Shaping a nanobody against a phosphocarrier protein

A tryptophan on a beta strand, offering a broad aromatic face, is the most distinctive residue at the site considered here. The target is a phosphocarrier protein from Verrucomicrobiota, and the binder is a 125-residue nanobody. All structures and binding outcomes below are computed estimates, and none has been measured.

Target sequence: MSIQKELTIRNKMGMHARPAAQFVKRASKYQCDVWVEKDDEPVNGKSIMGLMMLAAGRGETIKIIADGSDAEAAVADLEELVTSGFGDSE

Starting nanobody: QVQLVESGGGSVQAGGSLRLSCAASGNIDSLRAMGWFRQGPGKEREGVASILLRTSKPYYTDSVKGRFTISQDNAKNTIYLQMNSLKPEDTAMYFCAGLGPGRGNPLRPGELGYWGRGTQVTVSS

Numbering runs sequentially along each chain and follows no antibody scheme. Each step changes the parent sequence, meaning the best nanobody so far.

Problem 1. Would L52A be a step backward for this binder?

Solution. Yes, predicted binding worsens. The change trims a CDR2 leucine to a methyl side chain. Neither the start nor the variant can be placed reliably on the target, so no contact explains the loss.

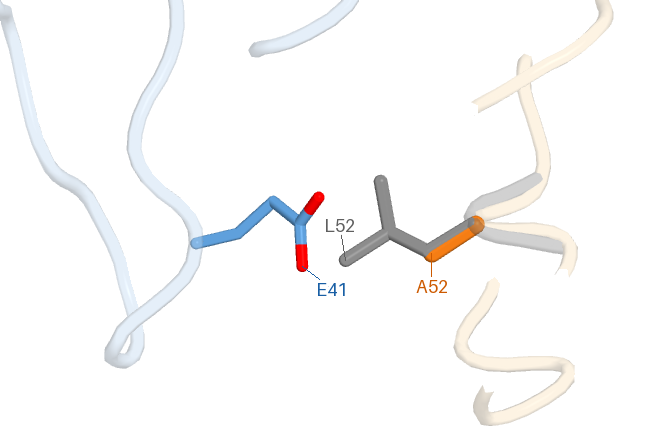
L52A near target E41, with the old binder laid onto the new pose, the old side chain gray, the new one orange and target residues blue. In every panel, a dashed line is a polar contact in that particular model; only those that persist from model to model count as bonds in the text.

Problem 2. Is the effect of P101V on affinity enhancing, neutral or detrimental?

Solution. Detrimental, by prediction. Valine removes proline's restraint on the CDR3 backbone, which could loosen the loop, but the binding geometry is uncertain both before and after.

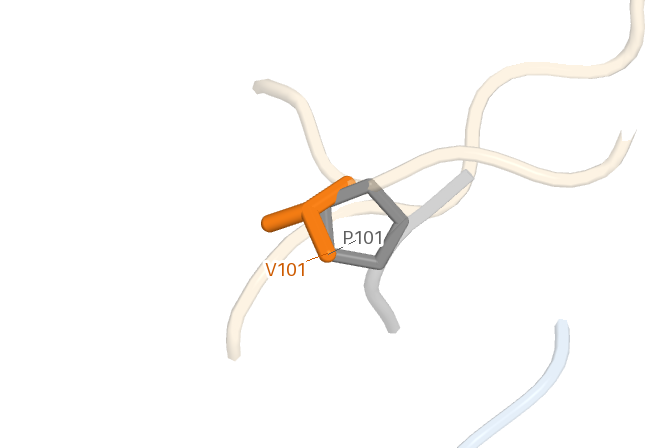
P101V in overlay, with no target residue close enough to draw.

Problem 3. Were the binder to carry G104I and E111F, how would it fare against the parent sequence?

Solution. Likely worse. Both changes add hydrophobic bulk to CDR3 without producing a dependable pose, and their effects cannot be separated.

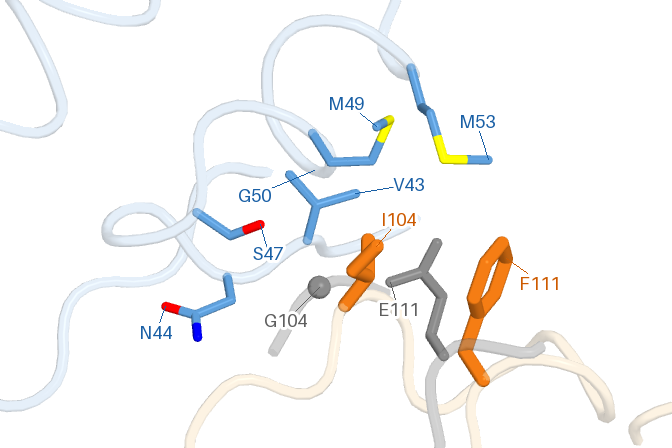
G104I and E111F with target V43, N44, M49 and M53.

Problem 4. What do A33D and G104Y together do to affinity?

Solution. They are predicted to reduce it. CDR1 gains a negative charge and CDR3 an aromatic ring, but neither has an identifiable partner on the target.

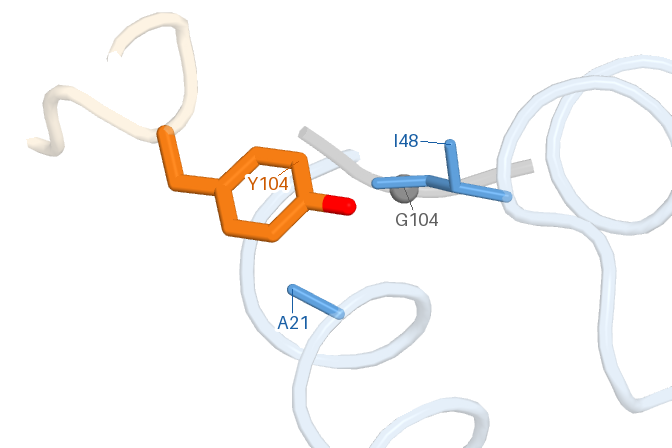
G104Y in overlay, with target A21 and I48.

Problem 5. Is the variant with L99F and G104E predicted to be the better binder?

Solution. No, it is predicted worse. CDR3 trades a leucine for a ring and a flexible glycine for an acid. The complex remains unresolved, and either change could be responsible.

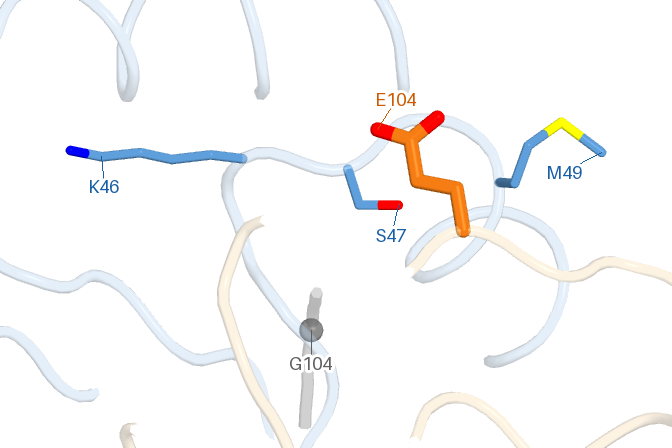
G104E in overlay, with target K46, S47 and M49.

Problem 6. Determine whether Y59V with P106L retains, exceeds or falls short of the parent sequence's binding.

Solution. Its modelled binding falls short. CDR2 loses a tyrosine's ring and hydroxyl, and CDR3 a rigid proline, with no trustworthy contacts to show which matters.

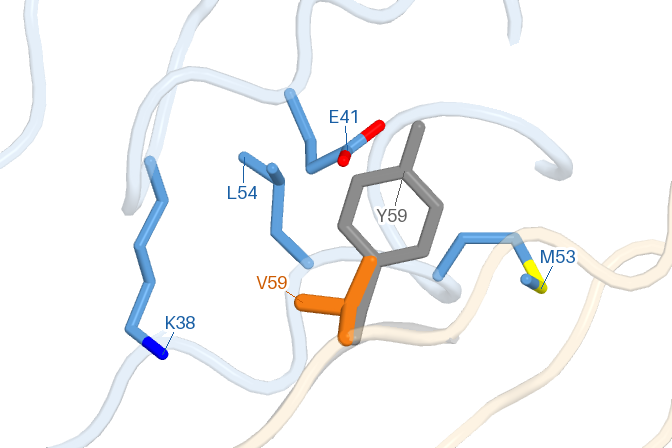
Y59V in overlay, with target K38, E41, M53 and L54.

Problem 7. Would Y59R with R108H set this binder back?

Solution. Yes, computed binding worsens. The pair adds positive charge to CDR2 and largely removes one from CDR3. How either loop meets the target stays unclear.

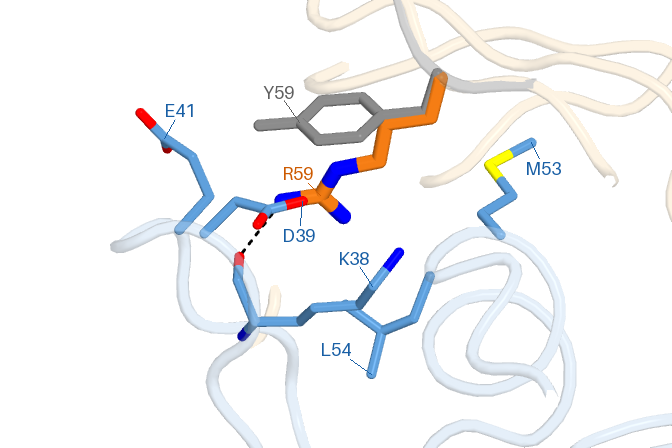
Y59R in overlay, with target K38, D39, E41, M53 and L54.

Problem 8. Classify the effect of A33E on affinity: enhancing, neutral or detrimental?

Solution. Detrimental in the model. Both acids tried at this CDR1 position accompany losses, so negative charge may be unwelcome, although only this step tests one alone and no reliable pose supports the idea.

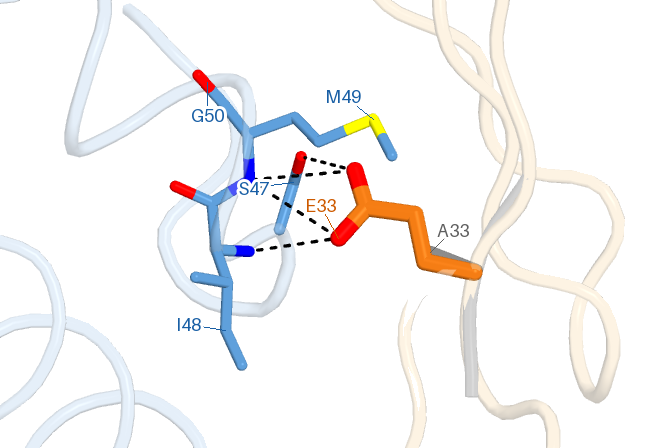
A33E in overlay, with target S47, I48, M49 and G50.

Problem 9. How would a binder carrying E111L fare relative to the parent sequence?

Solution. Likely worse. Replacing this CDR3 acid with a hydrophobic side chain leaves the docking unsettled and the loss unexplained.

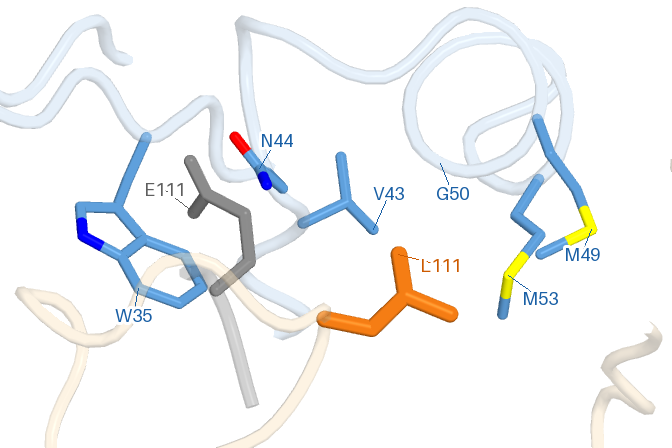
E111L in overlay, with target W35, V43, N44, M49 and M53.

Problem 10. What does L99I do to affinity for the target?

Solution. It lowers the expected affinity. Isoleucine moves the side chain's branch nearer the CDR3 backbone, which might alter the loop's shape, but there are no credible contacts to compare.

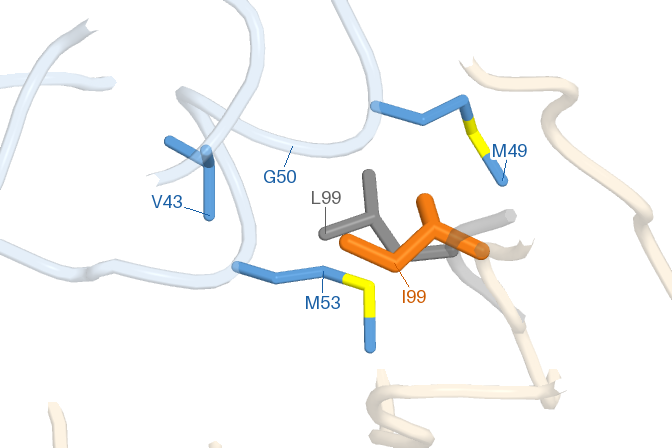
L99I in overlay, with target V43, M49, G50 and M53.

Problem 11. Is the variant with G100Y and R103K predicted to bind better?

Solution. No, worse. Lysine preserves a positive charge in CDR3, while tyrosine adds considerable bulk. With the two changed together and the placement doubtful, neither can be blamed.

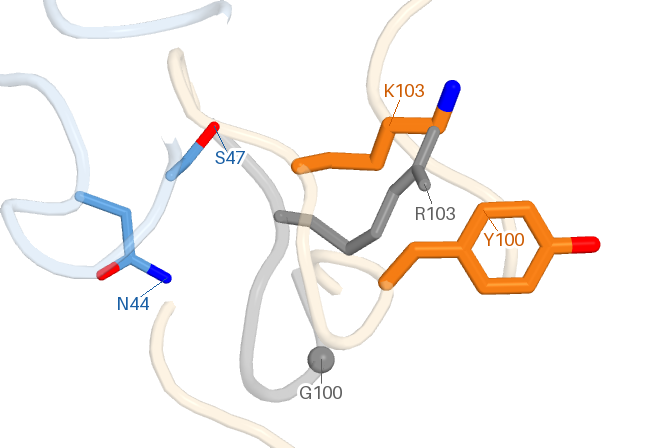
G100Y and R103K with target N44 and S47.

Problem 12. Does G104W with N105D retain, exceed or fall short of the parent sequence's binding?

Solution. It is computed to fall short. A large ring beside a new acid in CDR3 yields no convincing complex. The starting nanobody remains the parent sequence.

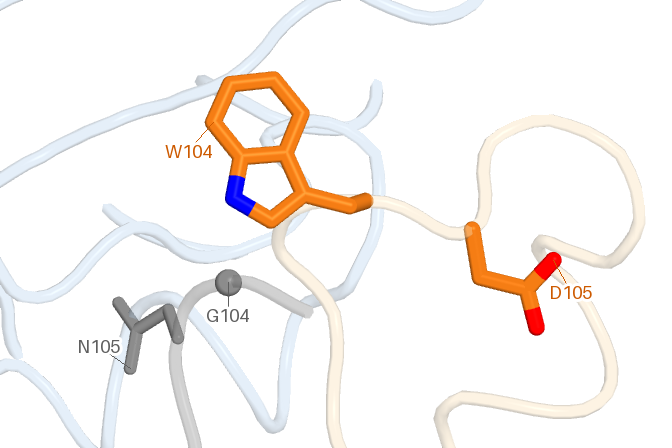
G104W and N105D in overlay, with no target residue near enough to draw.

Problem 13. Would T55V with R103S be a step backward?

Solution. No, it is a large predicted step forward, and both changes carry on. A well-defined pose appears where there was none. In CDR2, binder V55 rests against target D67, while in CDR3, binder S103 makes a backbone hydrogen bond to target N44.

Valine resembles threonine in shape but has a methyl in place of the hydroxyl, which may suit close packing. Serine removes bulk and charge, which may help the loop settle. The gain belongs to the pair, since neither is tested alone.

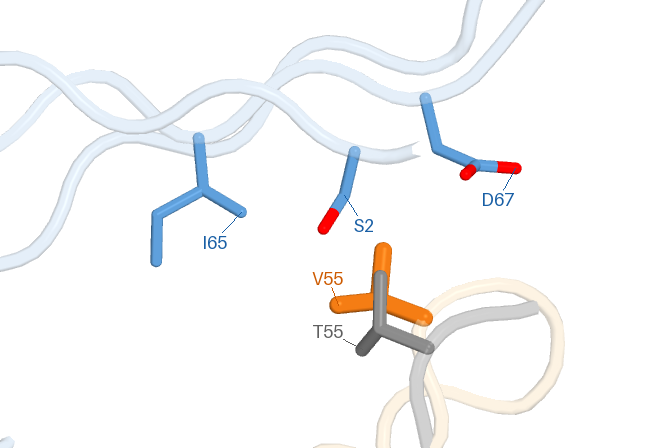
T55V with target S2, I65 and D67.

Problem 14. Classify the effect of S103R with G104A: enhancing, neutral or detrimental?

Solution. Enhancing, by prediction, so this becomes the parent sequence. The restored binder R103 only grazes target N44, where serine had a backbone hydrogen bond. Binder A104 keeps the backbone-to-backbone hydrogen bond that glycine made with target N44. Elsewhere, binder K65 loses its salt bridge to target D40.

These contacts do not account for the gain. Alanine may steady the loop by restricting its backbone, but its effect is not isolated. Serine at binder position 103 is evidently dispensable, at least beside A104.

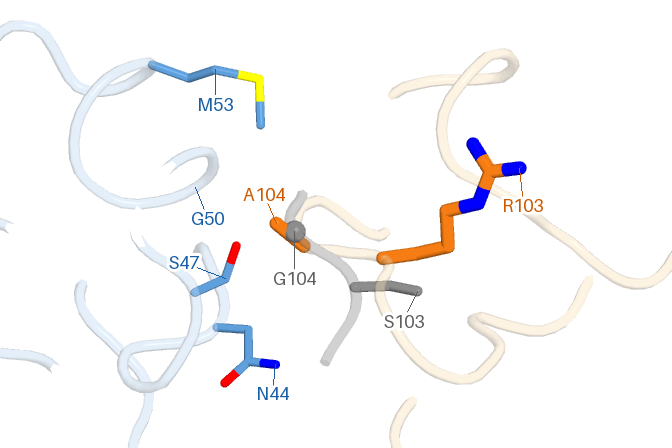
S103R and G104A with target N44, S47, G50 and M53.

Problem 15. Were the binder now to carry L99F, how would it fare?

Solution. Likely better than the parent sequence, and the change is kept. Binder L99 lay against target W35, yet F99 has no consistent target contact. Other residues shift: binder Y59 gains packing with target E41, binder A104 meets target M49, and binder K65 regains its salt bridge to target D40. Meanwhile, binder L52 loses packing with target P42, as do binder N105 and L107 with target E41.

The benefit is therefore probably indirect, perhaps through a reshaped CDR3. The same change was part of a losing pair in step 5, with G104E and a different parent sequence, so a failed pair need not rule out its members.

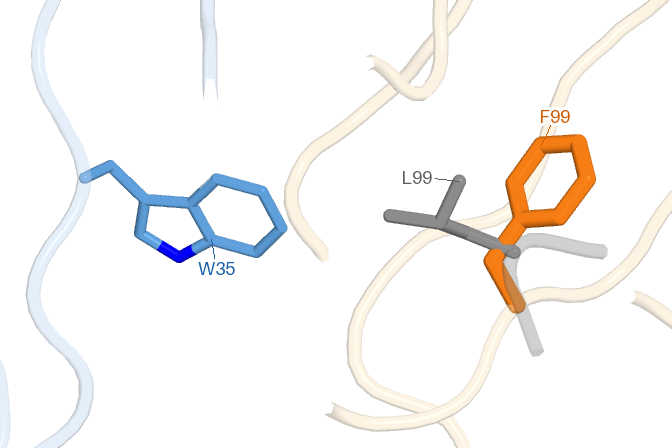
L99F with target W35.

Problem 16. What do N105H and E111S do to affinity?

Solution. They sharply reduce predicted affinity and are discarded. In the parent sequence, binder N105 hydrogen-bonds to target E41 and nestles against target V43 and M53, whereas binder E111 has no lasting target contact. The variant no longer docks with confidence.

Histidine's larger ring may fit poorly where asparagine's compact amide serves both polar and nonpolar neighbours. However, E111S could also disturb the loop from within, and this step cannot distinguish the two.

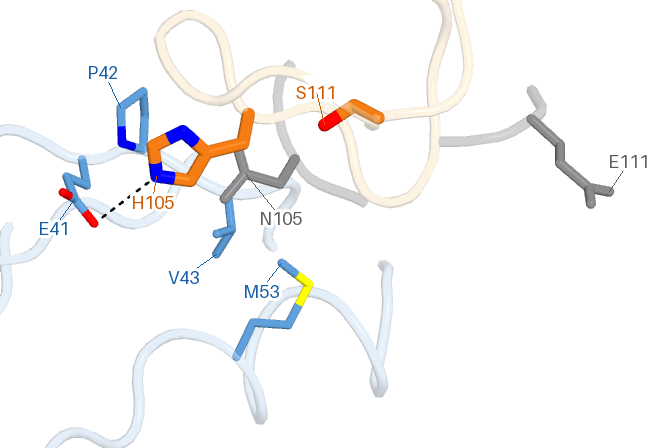
N105H and E111S with target E41, P42, V43 and M53.

The best design overall comes from step 15. It differs from the start by T55V, L99F and G104A, has a confidently modelled interface and is predicted to bind far better.

Final nanobody: QVQLVESGGGSVQAGGSLRLSCAASGNIDSLRAMGWFRQGPGKEREGVASILLRVSKPYYTDSVKGRFTISQDNAKNTIYLQMNSLKPEDTAMYFCAGFGPGRANPLRPGELGYWGRGTQVTVSS

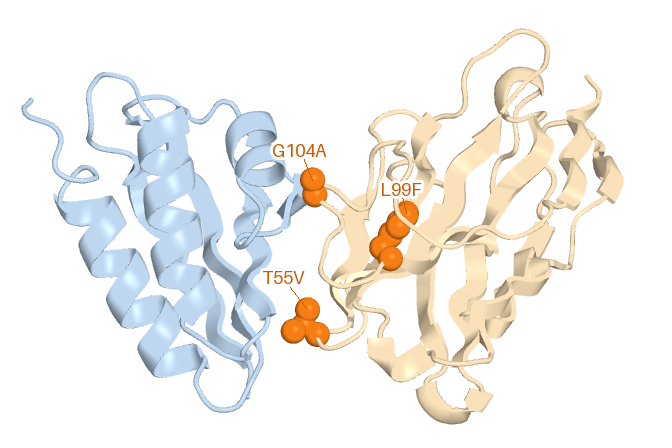
The final complex, with the target pale blue, the binder pale orange and side chains that differ from the start as orange spheres.

The predictions favor a binder that surrounds target W35 with nonpolar surface, supplied here by binder A33, L52, P106 and the long side chain of R32. Nearby acids call for positive partners. Binder R32 and R54 pair with target D33, binder K57 with target E37, framework K65 with target D40, and binder R108 with target E41. Placement deserves care, since binder K57 also lies near the like charge of target K63. Binder Y59 combines hydrogen bonding to target E37 with broad packing across target D40 to P42, and the small, hydrophobic binder V55 meets target D67.

In CDR3, the predictions favor a loop that hydrogen-bonds to target N44 through backbone contacts at binder P101, R103 and A104. The best version has a small side chain at 104 against target M49, a compact amide at 105, and nonpolar residues at 106 and 107 over target P42. Phenylalanine at binder position 99 appears to help indirectly.

The predictions discourage acids at binder position 33, large residues at 104, and replacing N105 and E111 together. The first two warnings are tentative, because they come from uncertain poses and mostly from paired changes.